User: Here are a target, an HTH ArsR-type domain-containing protein from a Candidatus Lokiarchaeota archaeon, and a nanobody designed against it.

Target: MSETKRILIEFLKVLADQTRLDILQMLQNKRRPSSEIQKALDKSQSTISQHLKSLNSLNLITYDRINNIKYYRISNDEIFKLLIDIKSFIANISKEKFKDRRNEDILDTLF

Starting nanobody: QVQLQESGGGLVQPGGSLRLSCAASGTERPIFYMGWYRQAPGKERELVASILKDGDAKYAESVEGRFTISRDNVKNTLYLQMNSLKPEDTAMYYCRDYINKSWGQGTQVTVSS

Backbone model:
């Protein structure tokens, strides 16, 4: 309906995938070529290429070319603050439901 | 792989202070989310304090007002200033990288009367 709502829905769809979240985590501390991501996640070249394209389409990742090899990196690491806030929100909902059983350990299990 | 090395533990009298350090290596950027955990003998590992890259920090109730977590993003180092130490603070203290799910080897803090 609105352009803003359409962009929000697309953004959420890109984040709603375990492999794409794992790629973001892998790229937090250093840039990496696609071959390293393929090995670490045990996924095919075509699968990883599609995920990288999806993440790149939202400017969540970019790359540098070094000796004709693409090294992918996080564009803006504020994505991790968003993900942490989402997990904290989920933990708060769960803590309300299970208040009597476990309190302090909920936050540690988010990561 | 990110590697974490704690230091600064030791033996201290009740009411004393210690400053723990955790040096991070194997990273090209500051680790986004880090924390300190502790484990006393026969007990489960528990969160002590955590801190985001921007300095936003949270504390366990048992240490709030006595401990201060901080970080140096240039040196990739995490700190825990521990004041007004009590015997119940005796534990192995661990550095945690929440994003890469790495642990350090720990540094022992012993508070003994």

Where is the site?

Expert: It spans the target's Gln25 to Arg31, a helical stretch from Asp77 to Ser88, and the C-terminal end from Asp105 to Phe111. Numbering is sequential along each chain, without an antibody scheme. Every structure and binding outcome here is a computer prediction, not a measurement.

User: The first trial puts glutamate in place of the nanobody's Ile99. Is that an improvement or a regression?

Expert: A large predicted regression. Ile99, in CDR3, rests against the target's Gln28 and Phe80, and its backbone hydrogen-bonds to Gln25. The variant has no reliable pose, perhaps because a charge suits that partly nonpolar surface poorly.

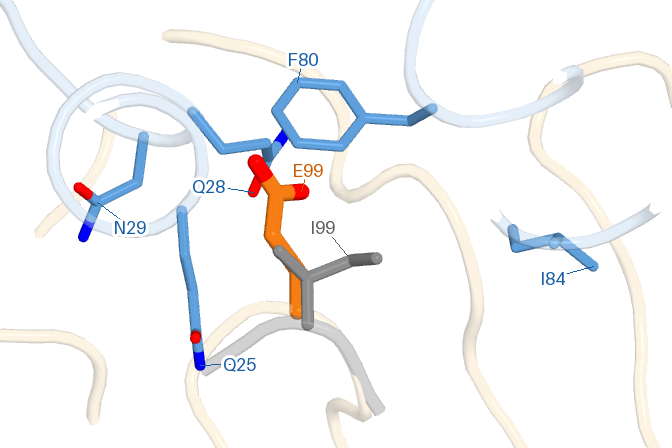
Glutamate replacing Ile99, overlaid on the earlier pose near target Gln25, Gln28 and Phe80, with the old side chain gray, the new orange and the target blue. Each close-up shows one of several predicted models, with close polar atoms joined by dashes; a bond that most other predictions lack is treated as absent in the text.

User: What's the verdict on leucine in place of Tyr33?

Expert: Unfavourable, with much weaker predicted binding. This CDR1 tyrosine lies against the target's Ile84 and Phe111, while the variant has no dependable placement. Hydrophobicity alone seems insufficient here.

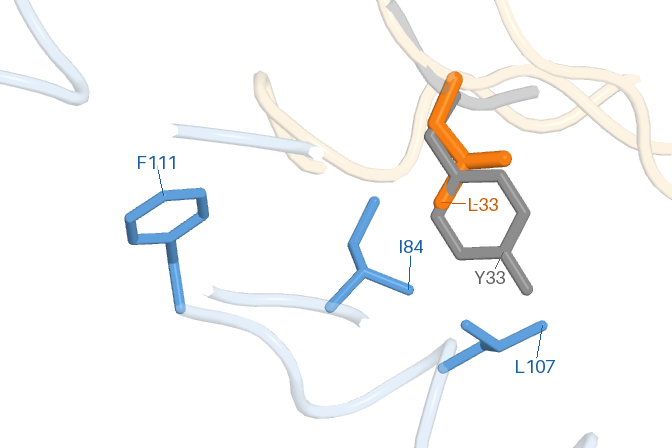
Leucine replacing Tyr33, near target Ile84 and Phe111.

User: How would you categorise tryptophan in place of Glu28, with leucine in place of Arg96?

Expert: Strongly affinity-reducing, by prediction. Glu28 in CDR1 hydrogen-bonds to the backbone of the target's Asn29 and Arg31 and touches Lys30, a basic stretch that should suit an acid. Arg96 in CDR3 has no lasting target contact. The variant's pose is uncertain, and either mutation could be responsible.

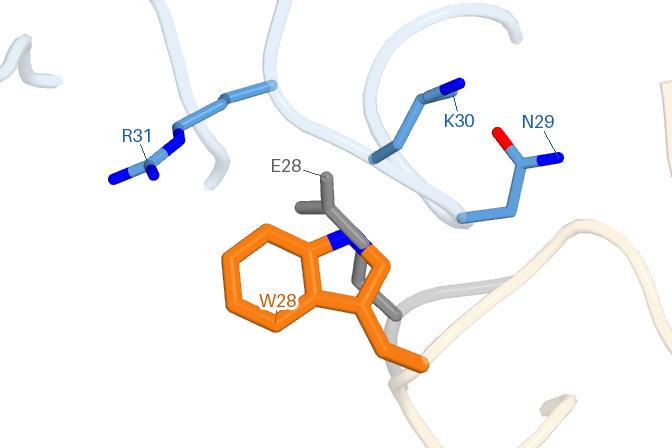
Tryptophan replacing Glu28, overlaid on the earlier pose near target Asn29, Lys30 and Arg31.

User: How does aspartate in place of Gly26, with glutamine in place of Lys53, rank against the working design?

Expert: Far below it in the predictions, with no trustworthy pose. Gly26 in CDR1 only grazes the target's Asn29, but Lys53 in CDR2 forms a salt bridge with its Asp77. Neutral glutamine cannot do that, though losing a flexible glycine may also matter.

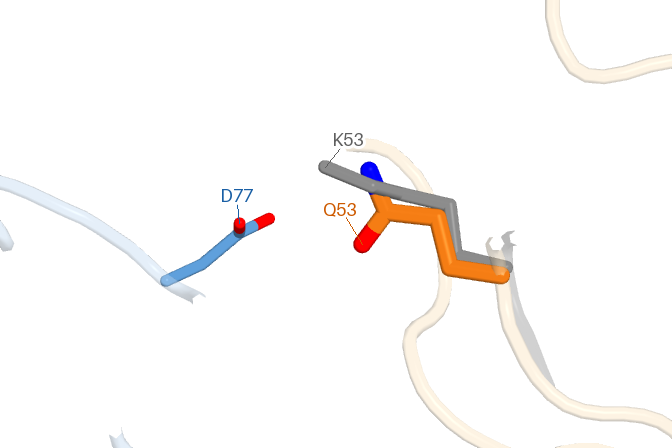
Glutamine replacing Lys53, overlaid on the earlier pose near target Asp77.

User: Take threonine in place of Pro30 and phenylalanine in place of Tyr33. Stronger binder, weaker binder or no change?

Expert: A much weaker predicted binder, with no settled pose. Pro30's backbone hydrogen-bonds to the target's Gln28, and its ring may stiffen CDR1. Phenylalanine keeps the aromatic ring that meets the target's Ile84 and Phe111 but drops the hydroxyl. The two effects cannot be separated.

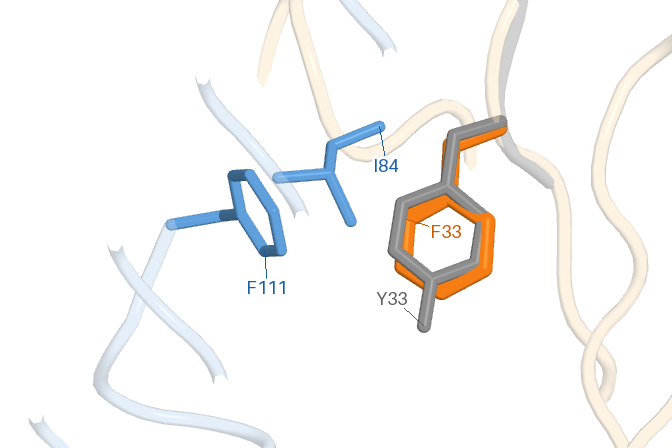
Phenylalanine replacing Tyr33, overlaid on the earlier pose near target Ile84 and Phe111.

User: Is the interaction likely to be reinforced by tyrosine in place of Lys53 and arginine in place of Ile99?

Expert: No, it is predicted to be badly undermined, and the pose is unresolved. Tyrosine cannot supply the charge that pairs with the target's Asp77, while arginine brings charge where isoleucine meets the target's Phe80. Either could be costly.

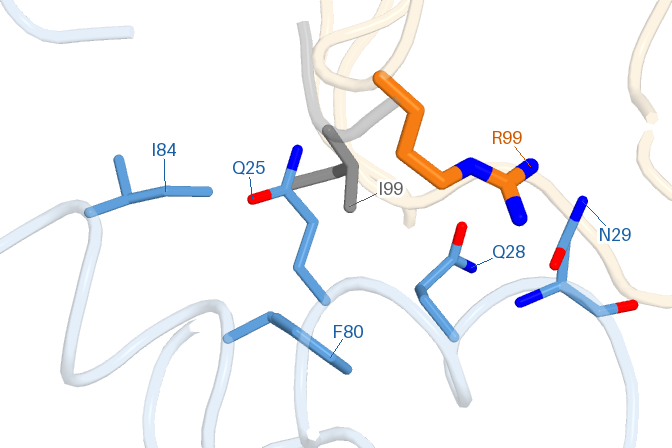
Arginine replacing Ile99, overlaid on the earlier pose near target Gln25, Gln28 and Phe80.

User: Does valine in place of Leu52 make an improvement or a regression?

Expert: A predicted regression, though milder than the others so far. Leu52 in CDR2 only brushes the target's Lys81 and Ile84, yet the variant lacks a reliable pose. Such light contacts hardly explain it; valine's shorter, beta-branched shape might matter.

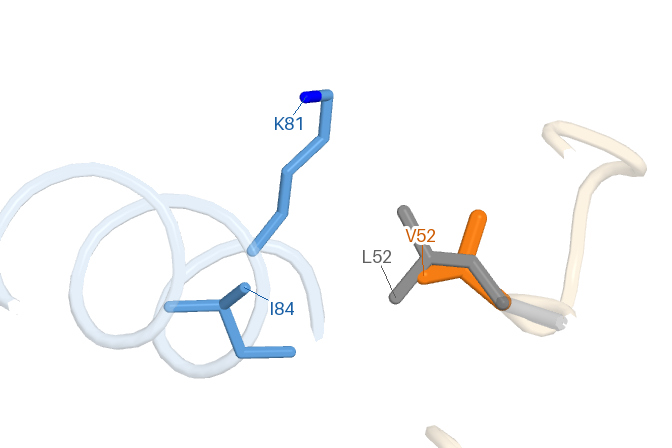
Valine replacing Leu52, near target Lys81 and Ile84.

User: And the verdict on leucine in place of Phe32?

Expert: Very unfavourable for predicted binding. Phe32 in CDR1 nestles among the target's Asp77, Phe80, Lys81 and Ile84. The leucine variant cannot be placed with confidence, suggesting that this helix face needs a broad, flat ring.

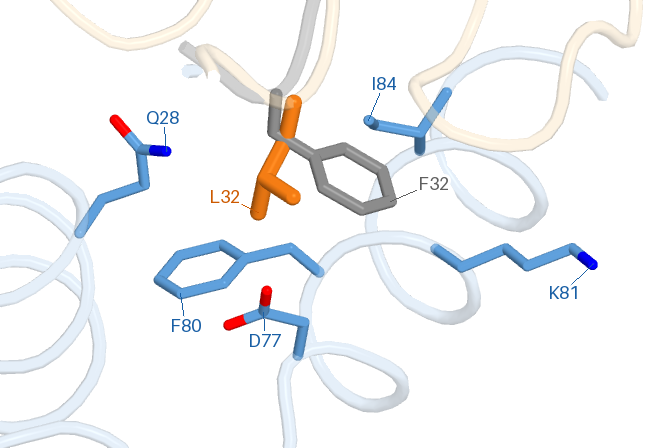
Leucine replacing Phe32, near target Asp77, Phe80, Lys81 and Ile84.

User: Is leucine in place of Ile99 affinity-enhancing, reducing or neutral?

Expert: Sharply affinity-reducing in the model, leaving no dependable pose. Leucine matches isoleucine in size and hydrophobicity but branches further from the backbone. The fit against the target's Gln28 and Phe80 therefore seems to depend on shape too.

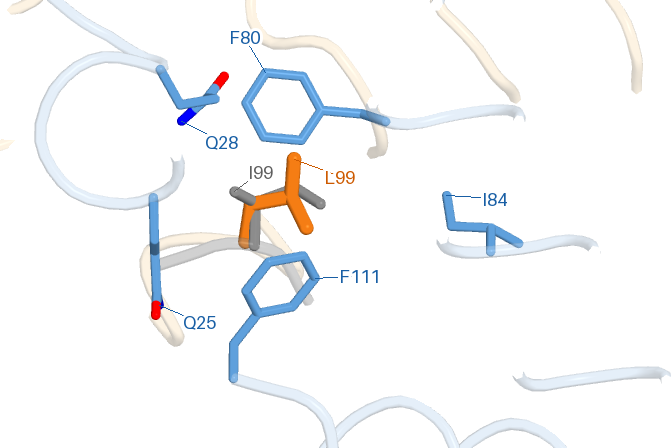
Leucine replacing Ile99, near target Gln25, Gln28 and Phe80.

User: Where does tyrosine in place of Phe32, with glutamine in place of Asn100, rank?

Expert: Above the working design in predicted binding, so both mutations carry forward. Tyr32 keeps the ring's contacts and adds a hydrogen bond to the target's Glu78. In CDR3, Asn100 hydrogen-bonds to the target's Gln28 and touches Asn29, whereas the longer glutamine bonds to the backbone of Gln25. The nanobody's Glu28 also gains a salt bridge with target Arg31. Neither mutation can take sole credit.

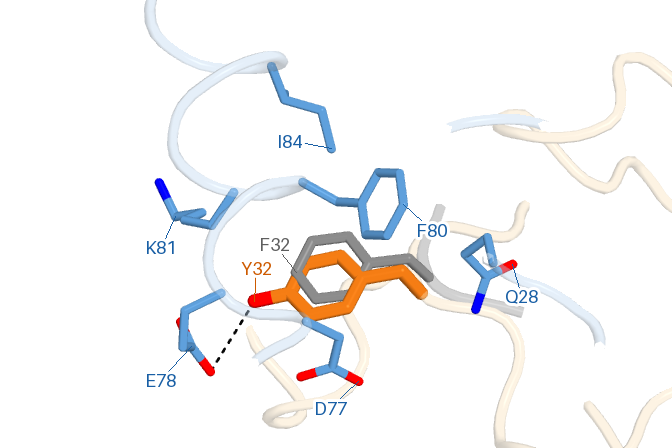
Tyrosine replacing Phe32, near target Asp77, Glu78, Phe80, Lys81 and Ile84.

User: Sort leucine in place of Tyr98: stronger, weaker or unchanged?

Expert: A stronger predicted binder, and the new working design. Tyr98 in CDR3 scarcely reaches the target's Asp108. Leucine sits against Thr109 and makes a backbone-to-backbone hydrogen bond with Leu110, perhaps because a smaller side chain lets the target's tail settle closer. The nanobody's Tyr33 and Leu47 gain contacts with target Asp108, although its Lys101 lets go of target Phe111.

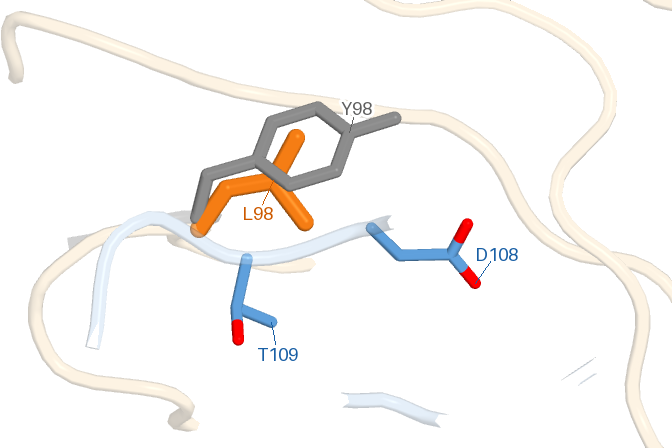
Leucine replacing Tyr98, near target Asp108 and Thr109.

User: Would leucine in place of Glu28, aspartate in place of Tyr32 and valine in place of Tyr33 reinforce the interaction?

Expert: No, the prediction has it severely undermined, with no clear pose. These mutations remove the acid paired with the target's Arg31 and both rings resting on its Ile84. Aspartate might also repel the target's Asp77 and Glu78. Their individual costs are unknown.

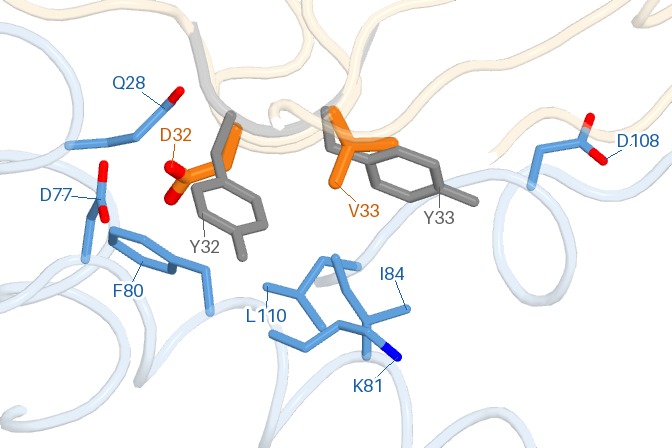
Aspartate and valine replacing Tyr32 and Tyr33, overlaid on the earlier pose near target Asp77, Phe80, Ile84 and Asp108.

User: Is arginine in place of Tyr33, with valine in place of Ile99, an improvement or a regression?

Expert: A large regression in modelled binding. Arginine still touches the target's Ile84 but loses the hydrogen bond to the backbone of Asp108. Valine keeps the contacts with the target's Gln25 and Gln28, but not those isoleucine now makes with Phe80, Leu110 and Phe111. Both mutations plausibly loosen the hold on the tail.

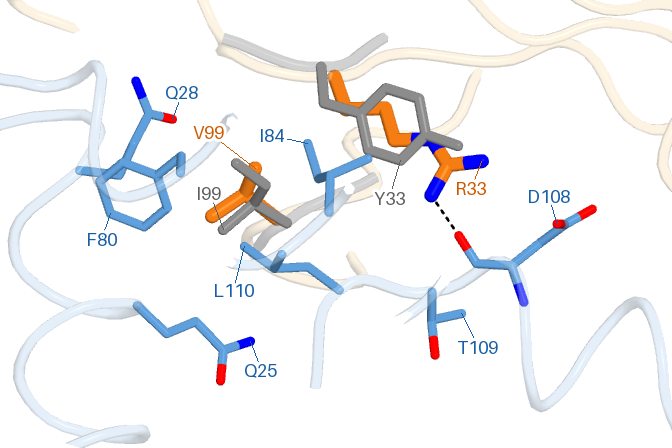
Valine replacing Ile99 and arginine replacing Tyr33, near target Phe80, Ile84, Asp108 and Leu110.

User: What's the verdict on glycine in place of Leu98?

Expert: Unfavourable, with weaker predicted binding. Glycine loses both the contact with the target's Thr109 and the backbone bond to Leu110, and the nanobody's Tyr33 and Leu47 release target Asp108. This largely undoes leucine's gains, so its benefit probably goes beyond removing tyrosine's bulk.

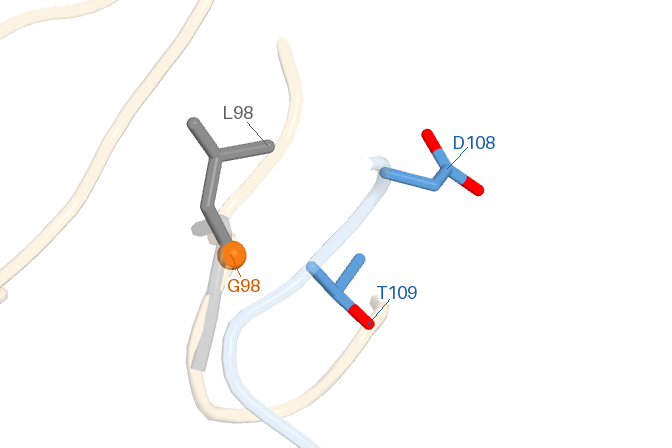
Glycine replacing Leu98, near target Asp108 and Thr109.

User: Categorise threonine in place of Glu28, isoleucine in place of Leu52 and lysine in place of Gln100.

Expert: Heavily affinity-reducing, as computed, and the pose is doubtful. Threonine cannot form the salt bridge with the target's Arg31. Isoleucine adds beta branching where leucine touches the target's Lys81. Gln100 now only skims the target around Gln25 and Arg32, where lysine might be repelled. No single cause is isolated.

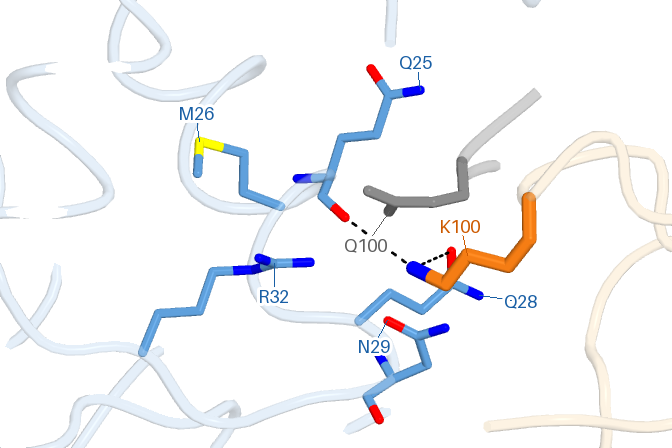
Lysine replacing Gln100, near target Gln25, Gln28, Asn29 and Arg32.

User: How should lysine in place of Ile99 be ranked?

Expert: Far below the working design, by prediction, without a credible pose. Isoleucine's neighbours include the target's Phe80, Leu110 and Phe111, an unwelcoming setting for a charge. Together with the glutamate and leucine results, this suggests a need for both nonpolar character and a particular shape.

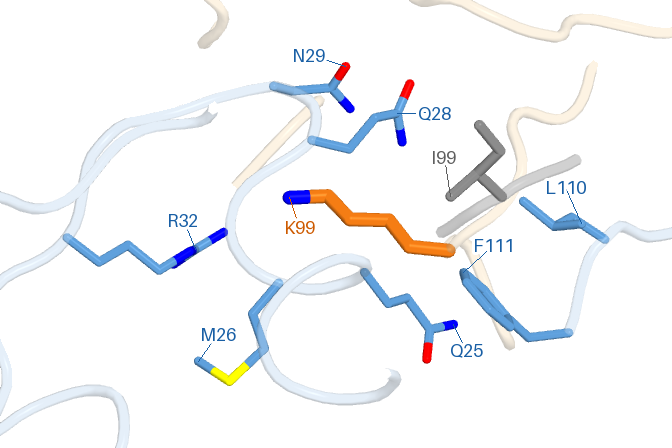
Lysine replacing Ile99, overlaid on the earlier pose near target Gln25, Gln28, Leu110 and Phe111.

User: Take glycine in place of Arg29, glutamine in place of Leu52 and asparagine in place of Lys101. Stronger, weaker or no change?

Expert: A stronger predicted binder, so all three are kept. In CDR3, Asn101 retains the contact with the target's Thr109 and adds a hydrogen bond to the backbone of Phe111. Gln52 touches the target's Ile84 instead of Lys81. Glycine in CDR1 gives up arginine's contacts with target Gln28, Asn29 and Ile74. The nanobody's Tyr32 and Tyr33 lose their bonds to target Glu78 and Asp108, and its Glu44 comes near the like-charged target Asp105. With such mixed changes, the contacts do not clearly explain the gain.

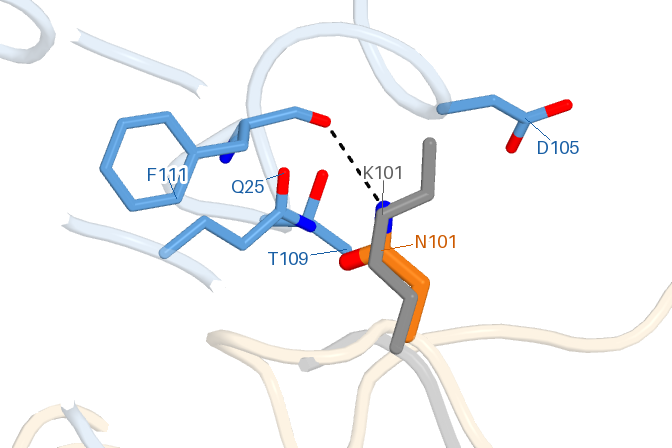
Asparagine replacing Lys101, near target Thr109 and Phe111.

User: Which design is best overall?

Expert: That one, predicted to bind far better than the start, with a confidently modelled interface. It carries Gly29, Tyr32, Gln52, Leu98, Gln100 and Asn101.

Final nanobody: QVQLQESGGGLVQPGGSLRLSCAASGTEGPIYYMGWYRQAPGKERELVASIQKDGDAKYAESVEGRFTISRDNVKNTLYLQMNSLKPEDTAMYYCRDLIQNSWGQGTQVTVSS

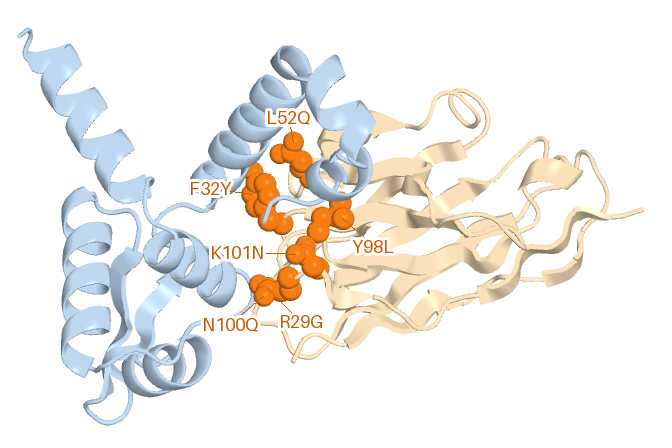
The whole final complex, with the target pale blue, the nanobody pale orange and side chains that differ from the start as orange spheres.

User: What does this target want from a binder?

Expert: The predictions favour an aromatic ring at nanobody position 32, against the target's Phe80 and Ile84, with tyrosine beside it at 33. They favour isoleucine at 99, between the target's Gln25, Gln28 and tail, and leucine at 98, where the backbone pairs with target Leu110. Asn101 adds a polar contact at the end of that tail.

Around this core, the best model matches charges: the nanobody's Glu28 with target Arg31, its Lys53 with target Asp77, and its Asp54 and Asp56 with target Lys81. The evidence is less direct here, since Glu28 and Lys53 change only alongside other mutations and the aspartates are untested.

The predictions argue against leucine at 32 or 33, valine at 52, glycine at 98, and a charge or even leucine at 99. At the core, they favour close shape matching over hydrophobicity alone.